# Side-chain substitutions in a nanobody against a Bradyrhizobium cupin

A surface built from β-strands and loops poses a double chemical problem. Its nonpolar side chains favor burial, while its exposed backbone groups give up water readily only if offered other hydrogen-bond partners. The target here is a cupin type-2 domain-containing protein from Bradyrhizobium, and the binder is a nanobody. All structures and binding effects described are computed, so however plausible, they remain predictions.

Target sequence: MKWCLGVLIAGVLISAASAQDSPFRKELKRADLSGTNMEVITSINEIKPGDSSALHVHHGEESFYVVSGGTIELPDGKQVPFPTGTTGINRRDVPHGAFKVVGDKPIVYLSTHIVDKGVPLYDTPK

Starting nanobody: QVQLVESGGGLVQVGGSLRLSCVVSGSYFGISEIGWYRQAPGKRREMVADINFFGYAHYAGSVKGRFTISRDNAKKTSYLQMNNVKPEDTGVYYCRLADSSSYWGQGTQVTVSS

Computed backbone of the complex, before any changes:
């Protein structure tokens, strides 16, 4: 049924990602975390003005670094800076990522997930 | 340039409640993670709770279900509501801004008495 979503090959980011998927994430590297049942996934993420990231969790930690910052709008409508150089760690199973990119340029950030193997990288908060 | 000031510590009886506050100045609070830590005499400083910008919290197992962390981004303030306190909750409570380097408050003493 790959023809029912004929835009998959276009790579166009036109809408907010669901909690299970992120069309904004491009995987760069993946490897087993030695001595564990976890894996390491490095990705680059690009979210254009008008696009939104959905609230989600990961089953492990995510480290991130903002390569090119901008302004985000939170669910309450407040606009706040998300500057270049911002870093953080999203903890295992703690919800995060609910925002819309606003202004005139994309937000680009590098992320590294250290997560359980064999489960979806994105999951719905519960 | 970043300063954190805790308040609300004091004496509380076992099973009682206490609310701690941490006011942050000198930096934009909105993207930062705020954490509460505690240190009992002769012990290492340990994480109690932290809260991300979106209002989602993580708790140490020893306090889960009894303590609640919250934040008010407009007031640049984090709160730690301590309910059903136990003797092991005695210690100096510190707030930490996890945005950059080691910004810590001066600490506020909590003493749980029987």
């Amino acid at each position: 049924m790959k023809w029912c979503l004929g835009v998959l090959i276009a790579g166009v980011l036109i809408s907010a990602a669901s909690a299970q998927d992120s069309p904004f994430r491009k995987e760069l590297k993946r490897a087993d975390l030695s001595g564990t049942n976890m894996e390491v996934i490095t990705s680059i993420n690009e979210i254009k003005p008008g696009d939104s990231s959905a609230l989600h969790v990961h089953h492990g930690e995510e480290s991130f670094y903002v390569v090119s910052g901008g302004t985000i709008e939170l669910p309450d409508g407040k606009q706040v800076p998300f500057p270049t150089g911002t870093t953080g760690i999203n903890r295992r199973d703690v919800p995060h990522g609910a925002f819309k990119v606003v202004g005139d340029k994309p937000i680009v950030y590098l992320s590294t997930h250290i997560v359980d193997k064999g489960v979806p990288l994105y999951d719905t908060p519960k | 340039q970043v300063q954190l000031v805790e308040s609300g510590g004091g004496l509380v009886q076992v099973g009682g409640s206490l609310r701690l506050s941490c006011v942050v100045s000198g930096s934009y609070f909105g993207i930062s993670e705020i954490g509460w830590y505690r240190q009992a005499p002769g012990k290492r400083r340990e994480m109690v709770a932290d809260i991300n910008f979106f209002g989602y919290a993580h708790y140490a197992g020893s306090v889960k279900g009894r303590f609640t962390i919250s934040r008010d981004n407009a007031k640049k303030t984090s709160y730690l509501q301590m309910n059903n306190v136990k003797p092991e909750d005695t210690g100096v409570y510190y707030c930490r801004l996890a945005d950059s380097s080691s910004y810590w408050g001066q600490g506020t003493q909590v003493t749980v008495s029987s």

Numbering is sequential along each chain and follows no antibody scheme. Substitutions are always in the binder, and each mutant is made from and compared with the baseline, the best design so far. The first baseline is the starting nanobody, which has no reliably modelled pose on the target.

1. Substituting Y to M at position 56, in CDR2, is predicted to be harmful. A flexible thioether replaces the aromatic ring, but neither version docks convincingly, so no particular contact can be blamed. The baseline stands.

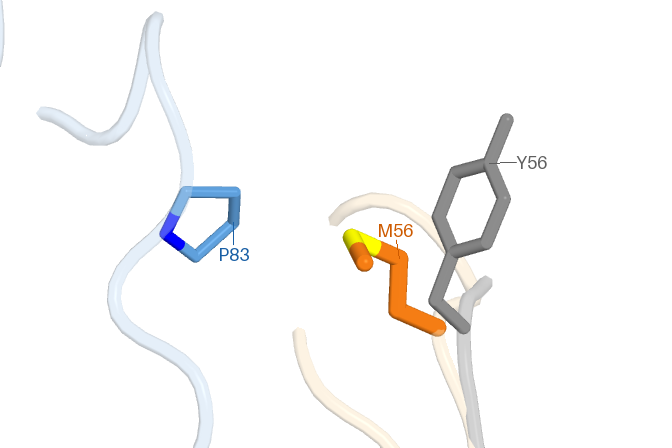
Y to M at position 56 near target P83, with the old binder laid onto the new pose; in close-ups the old side chain is gray, the new one orange and target residues blue. Each close-up shows one of several predicted models, with close polar atoms joined by dashes; a bond that most other predictions lack is treated as absent in the text.

2. With Y to R at position 56, predicted binding is weaker. Arginine brings a positive charge and several hydrogen-bond donors, yet the placement of the binder stays too uncertain to assign them partners. Y56 is kept.

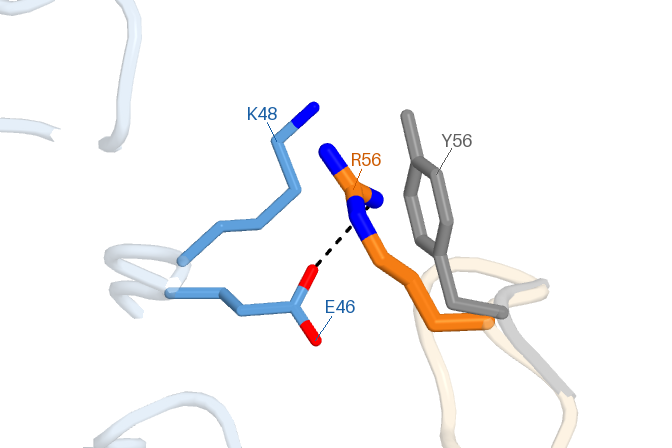
Y to R at position 56 with target E46 and K48, the old binder laid onto the new pose.

3. The substitution N to F at position 52, also in CDR2, is expected to reduce affinity. It trades a small polar amide for a bulky ring without yielding a dependable pose, and it is discarded.

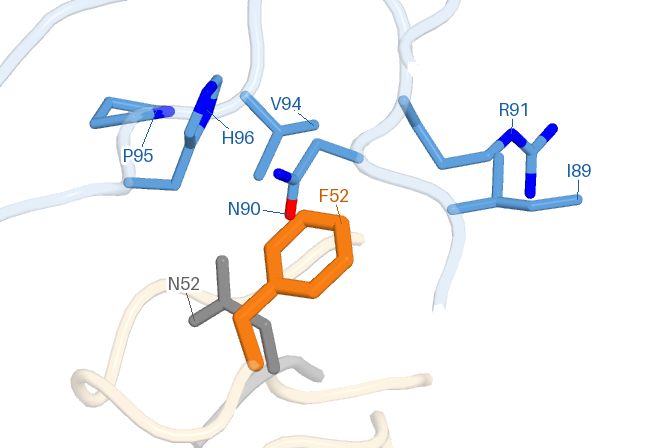
N to F at position 52 with target I89, R91, V94, P95 and H96.

4. This mutant pairs F to Y at position 54 with Y to R at position 56, and its predicted affinity is lower. The pose remains unresolved. Since R56 is unfavorable alone, the result says little about the hydroxyl added at position 54. Neither change is kept.

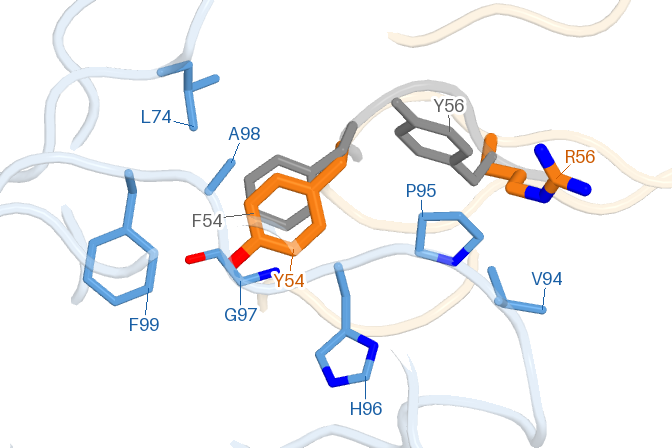
F to Y at position 54 and Y to R at position 56, with target L74 and V94 through F99.

5. Combining F to M at position 54, Y to V at position 56 and D to W at position 99 is predicted to be harmful. CDR2 loses two rings and CDR3 exchanges a charge for an indole. With no trustworthy complex to interpret, the effects cannot be separated, and the baseline is unchanged.

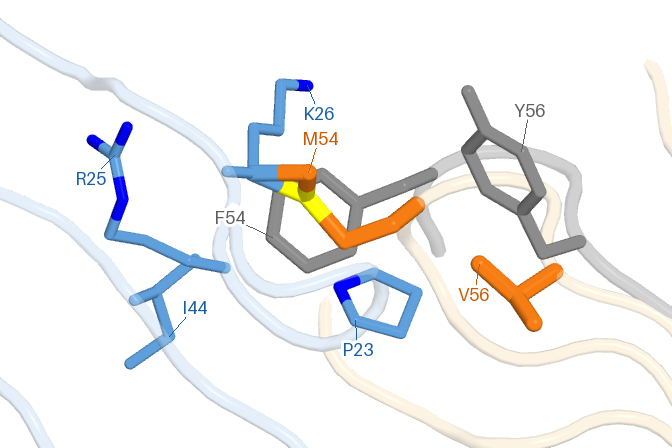
F to M at position 54 and Y to V at position 56 with target P23, R25, K26 and I44, the old binder laid onto the new pose.

6. For Y to I at position 56 together with A to I at position 57, predicted binding is weaker. The adjacent branched hydrocarbons do not settle the binder onto any site, and both are dropped.

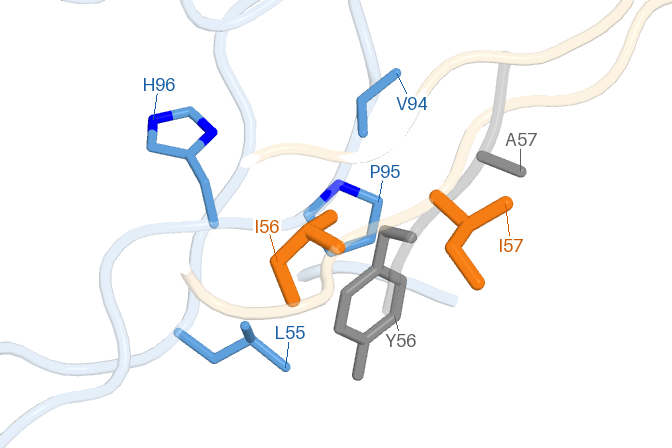
Y to I at position 56 and A to I at position 57, with target L55, V94, P95 and H96.

7. The set I to V at position 31, F to L at position 53 and Y to I at position 56 is expected to reduce affinity. These smaller nonpolar residues in CDR1 and CDR2 again leave the pose undefined. Every mutant lacking Y56 has fared worse, which hints at a preference for tyrosine, although contacts offer no explanation. The starting nanobody remains the baseline.

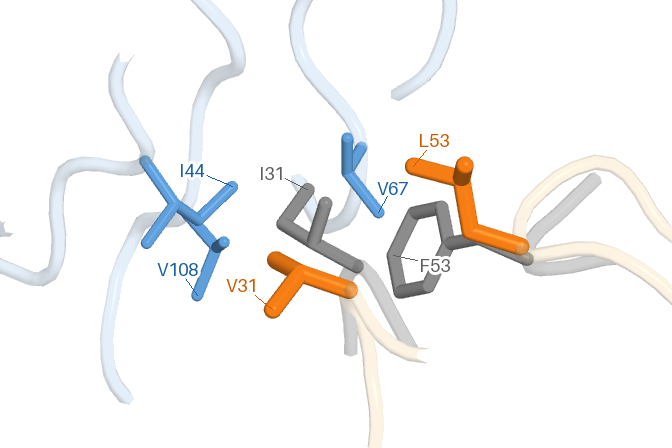
I to V at position 31 and F to L at position 53 with target I44, V67 and V108, the old binder laid onto the new pose.

8. With Y to N at position 28 and F to Y at position 54, predicted affinity is higher. A credible pose now emerges, in which binder Y54 lies against target L74, P75, H96, G97 and A98 and hydrogen-bonds to the A98 backbone. That bond, which a phenylalanine side chain cannot make, may help to fix the orientation. Binder N28, in CDR1, has no consistent partner, but removing its ring could also matter, so the credit is shared. This mutant becomes the baseline.

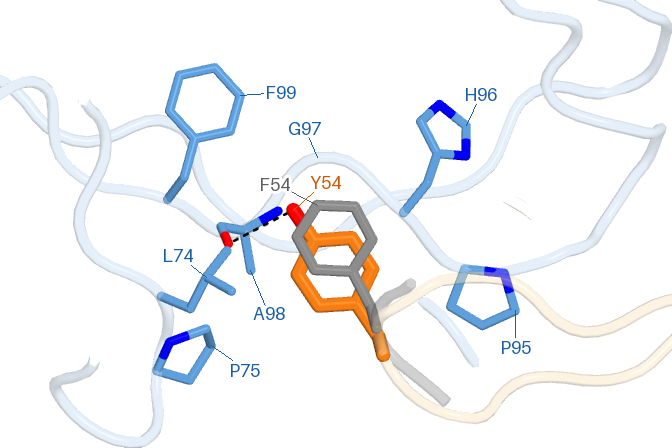
F to Y at position 54 with target L74, P75 and P95 through F99.

9. Together, F to Y at position 29, G to E at position 30 and S to A at position 100 are predicted to be harmless but bring no gain. Position 29 stays out of steady contact. Binder E30 packs against target V80 where glycine grazed P81, while binder A100 keeps only a light touch on target G85, giving up those on T86 and T87. These small shifts may cancel, and the baseline is retained.

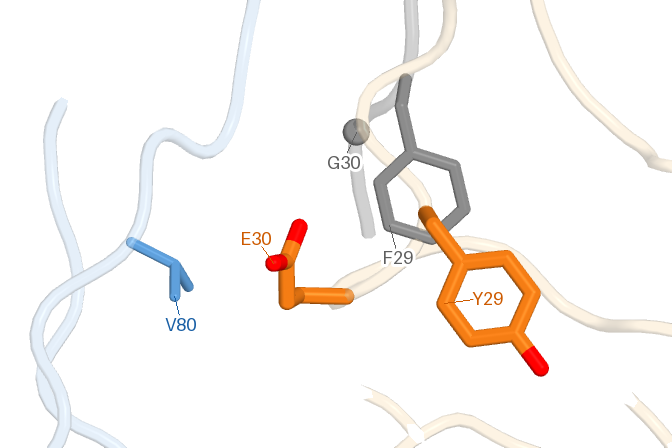
G to E at position 30 and F to Y at position 29 with target V80, the old binder laid onto the new pose.

10. After N to G at position 52, predicted binding is much weaker. In the baseline, binder N52 hydrogen-bonds to the backbone of target P95; with glycine, the whole pose becomes uncertain. The amide probably anchors CDR2, and glycine may also loosen the loop. Phenylalanine, likewise unfavorable here, cannot supply that bond either. N52 is kept.

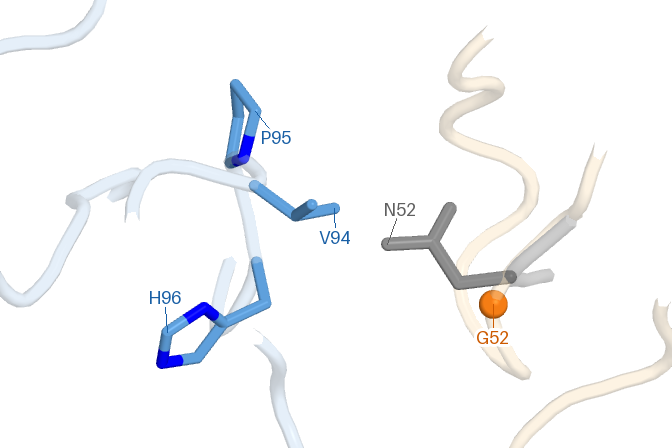
N to G at position 52 with target V94, P95 and H96.

11. The substitution Y to N at position 54 is expected to enhance affinity greatly. Binder N54 gives up the ring's contacts with target L74, P75 and H96, but packs against L55 and A98 and hydrogen-bonds to the backbone of both G97 and A98. Binder F53 also gains contact with target F99. The short amide appears to match the exposed backbone better and may let its neighbor seat more fully. This mutant is the new baseline.

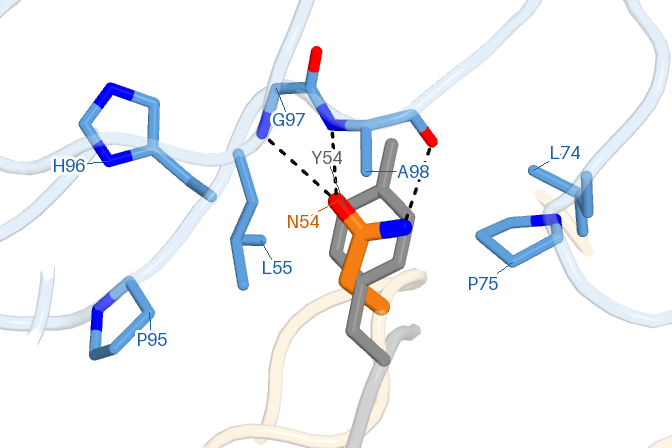
Y to N at position 54 with target L55, L74, P75 and P95 through A98.

12. With E to L at position 33, F to V at position 53 and H to R at position 58, predicted affinity is lower. Binder L33 loses a marginal contact with target I89, and V53 reaches only L74 of the target's L74, F82 and F99 cluster. Binder R58 adds contact with target V94 but brings a positive charge close to target R91, on which histidine had rested. The salt bridge from binder D50 to R91 disappears, as does the backbone bond between binder D99 and target T87. Poorer packing and repulsion are both plausible causes, and none of the changes is kept.

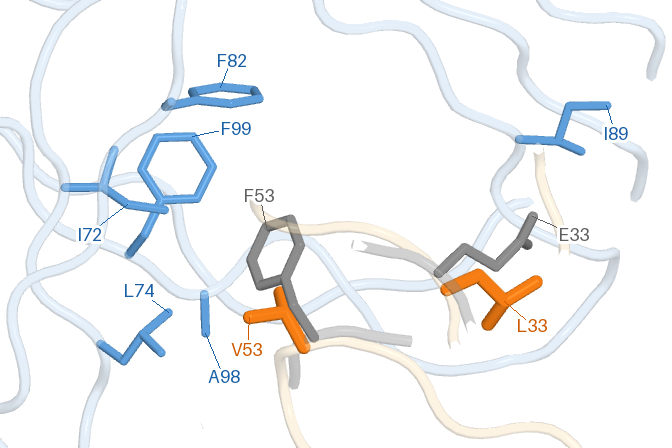
F to V at position 53 and E to L at position 33, with target I72, L74, F82, I89 and F99.

13. Introducing G to A at position 30, F to M at position 53 and D to S at position 99 is predicted to be helpful. Binder M53 keeps the ring's contacts with target L74, F82 and F99 and adds I72, perhaps because a flexible chain conforms better to this cluster. Binder A30 brushes target V80 as well as L74, and S99 sheds a charge while preserving the backbone bond to target T87. No substitution is isolated, and all three enter the baseline.

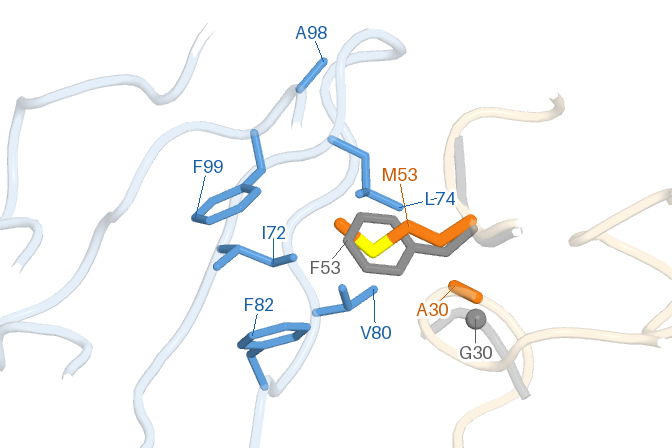
F to M at position 53 and G to A at position 30, with target I72, L74, V80, F82 and F99.

14. For N to T at position 28 with S to L at position 100, predicted binding is essentially unchanged. Binder N28 by now hydrogen-bonds to the backbone of target P81, and threonine loses this link. Binder L100 packs against target G85 and T86, which serine only skimmed. The gain may offset the loss, and the baseline stays.

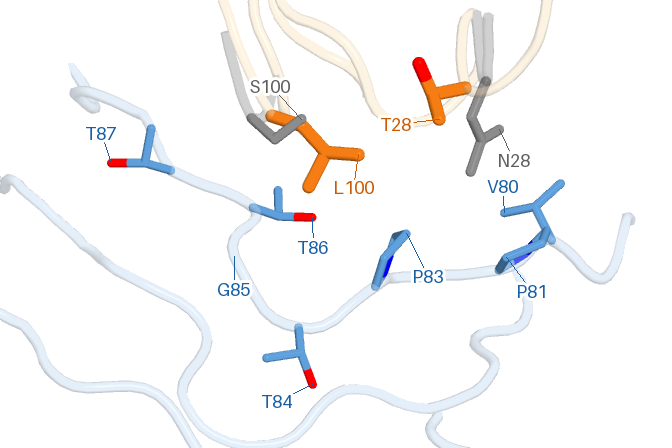
S to L at position 100 and N to T at position 28, with target V80, P81 and P83 through T87.

15. The combination of I to V at position 34, A to E at position 98 and S to Q at position 100 leaves predicted affinity about the same. Binder positions 34 and 98 have no steady target contact before or after. Binder Q100 packs against target P83 and G85 and hydrogen-bonds to the T84 backbone. The contacts do not explain why this brings no net benefit, and the mutant is set aside.

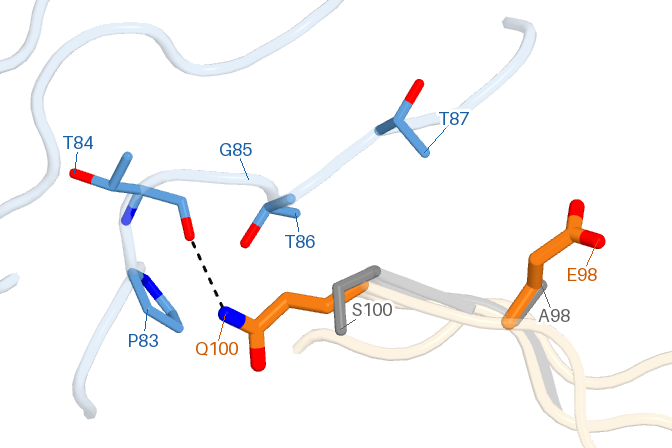
S to Q at position 100 and A to E at position 98, with target P83 through T87.

16. Making N to G at position 28, N to K at position 52 and S to L at position 99 is expected to reduce affinity sharply. The baseline uses these positions to bond to the backbone of target P81, P95 and T87, respectively, and the mutant has no reliable pose. Loss of N52 is a likely contributor, given the result with glycine there, but the others may add to it. All three are rejected.

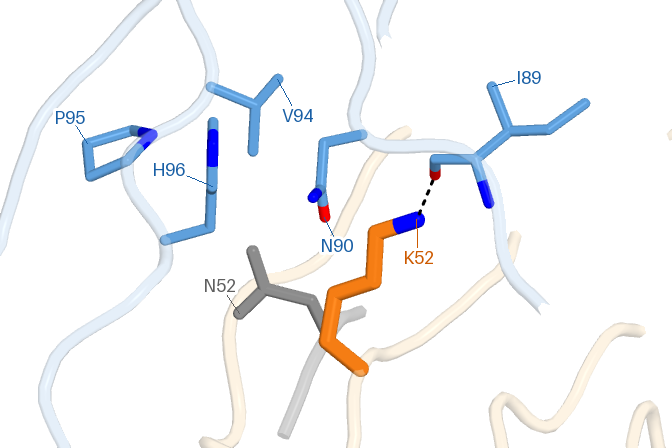
N to K at position 52 with target I89, N90, V94, P95 and H96.

17. On its own, S to Y at position 99 is predicted to be harmless, with no clear advantage. The bond to target T87 persists, as suits an interaction between two backbones, and binder A30 settles against target V80. A large side chain thus seems tolerable in this setting, but the baseline keeps serine.

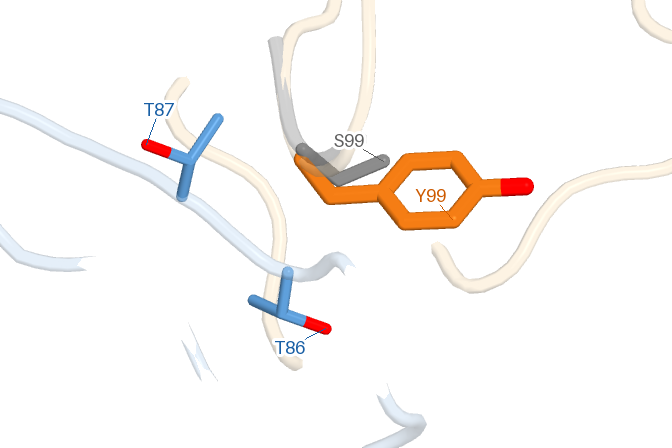
S to Y at position 99 with target T86 and T87.

18. With S to Q at position 100 and S to E at position 102, predicted binding is stronger. Binder Q100 again replaces serine's glancing contacts with packing on target P83 and G85 and a bond to the T84 backbone, while E102 has no steady partner. Binder E33 gains a hydrogen bond to the target I89 backbone, and the backbone of binder S99 makes a second bond to target T87. Because Q100 brings no net gain in mutant 15, the benefit may depend on its companions and on this wider network. Both substitutions join the baseline.

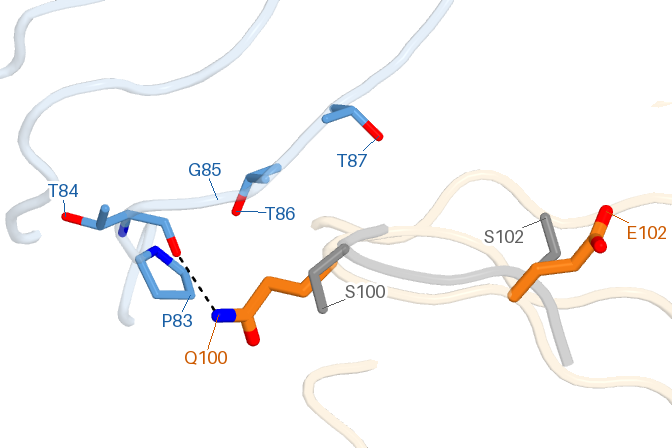
S to Q at position 100 and S to E at position 102, with target P83 through T87.

19. For A to I at position 57 with S to Q at position 99, predicted affinity is much lower. Binder I57, like alanine, only grazes target V94. Binder Q99 retains the backbone pairing with target T87 but not the second bond, and binder E33 loses its bond to target I89. Disruption of this network may explain the drop, though bulk at position 99 is a doubtful sole cause, since tyrosine is tolerated in the preceding baseline. Neither change is kept.

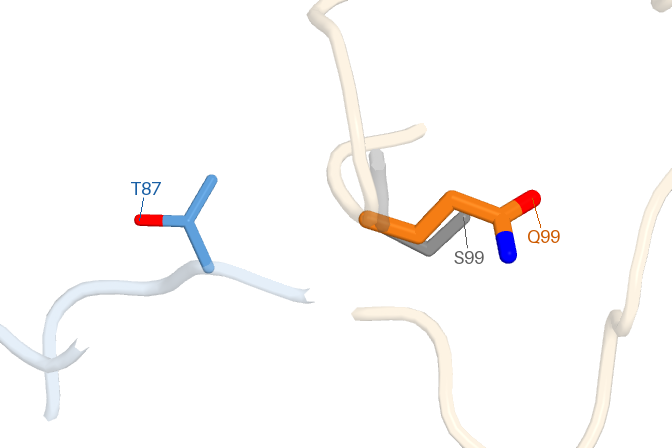
S to Q at position 99 with target T87.

The best design overall is mutant 18, which carries N28, A30, M53, N54, S99, Q100 and E102. Its interface is confidently modelled, and its predicted binding is far stronger than that of the starting nanobody.

Final nanobody: QVQLVESGGGLVQVGGSLRLSCVVSGSNFAISEIGWYRQAPGKRREMVADINMNGYAHYAGSVKGRFTISRDNAKKTSYLQMNNVKPEDTGVYYCRLASQSEYWGQGTQVTVSS

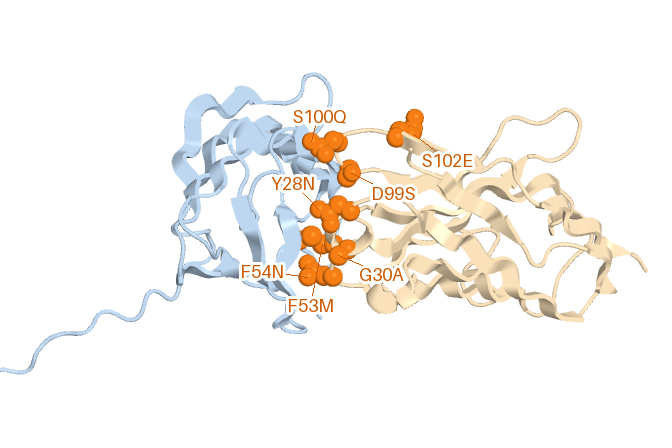
The final complex, with the target pale blue, the binder pale orange and side chains that differ from the start as orange spheres.

The predictions favor a binder that hydrogen-bonds to this target's exposed backbone while covering its hydrophobic cluster. The clearest evidence is for short amides in CDR2: N52 bonds to target P95, and N54 to target G97 and A98. Between them, position 53 appears to need a long nonpolar side chain, with methionine reaching target I72, L74, F82 and F99. Binder I31 also covers target F82, and Y56 rests on target L55 and P95. Target R91 is met by acidic D50 and by H58 of the binder.

Further backbone links, supported less directly, run from binder N28 to target P81, E33 to I89, S99 to T87 and Q100 to T84. The predictions argue against replacing N52 and against keeping a ring at position 54 in place of asparagine. On the weaker evidence of combined substitutions, they also disfavor replacing Y56, a short side chain at position 53, a positive charge at position 58, and isoleucine at position 57 paired with glutamine at position 99.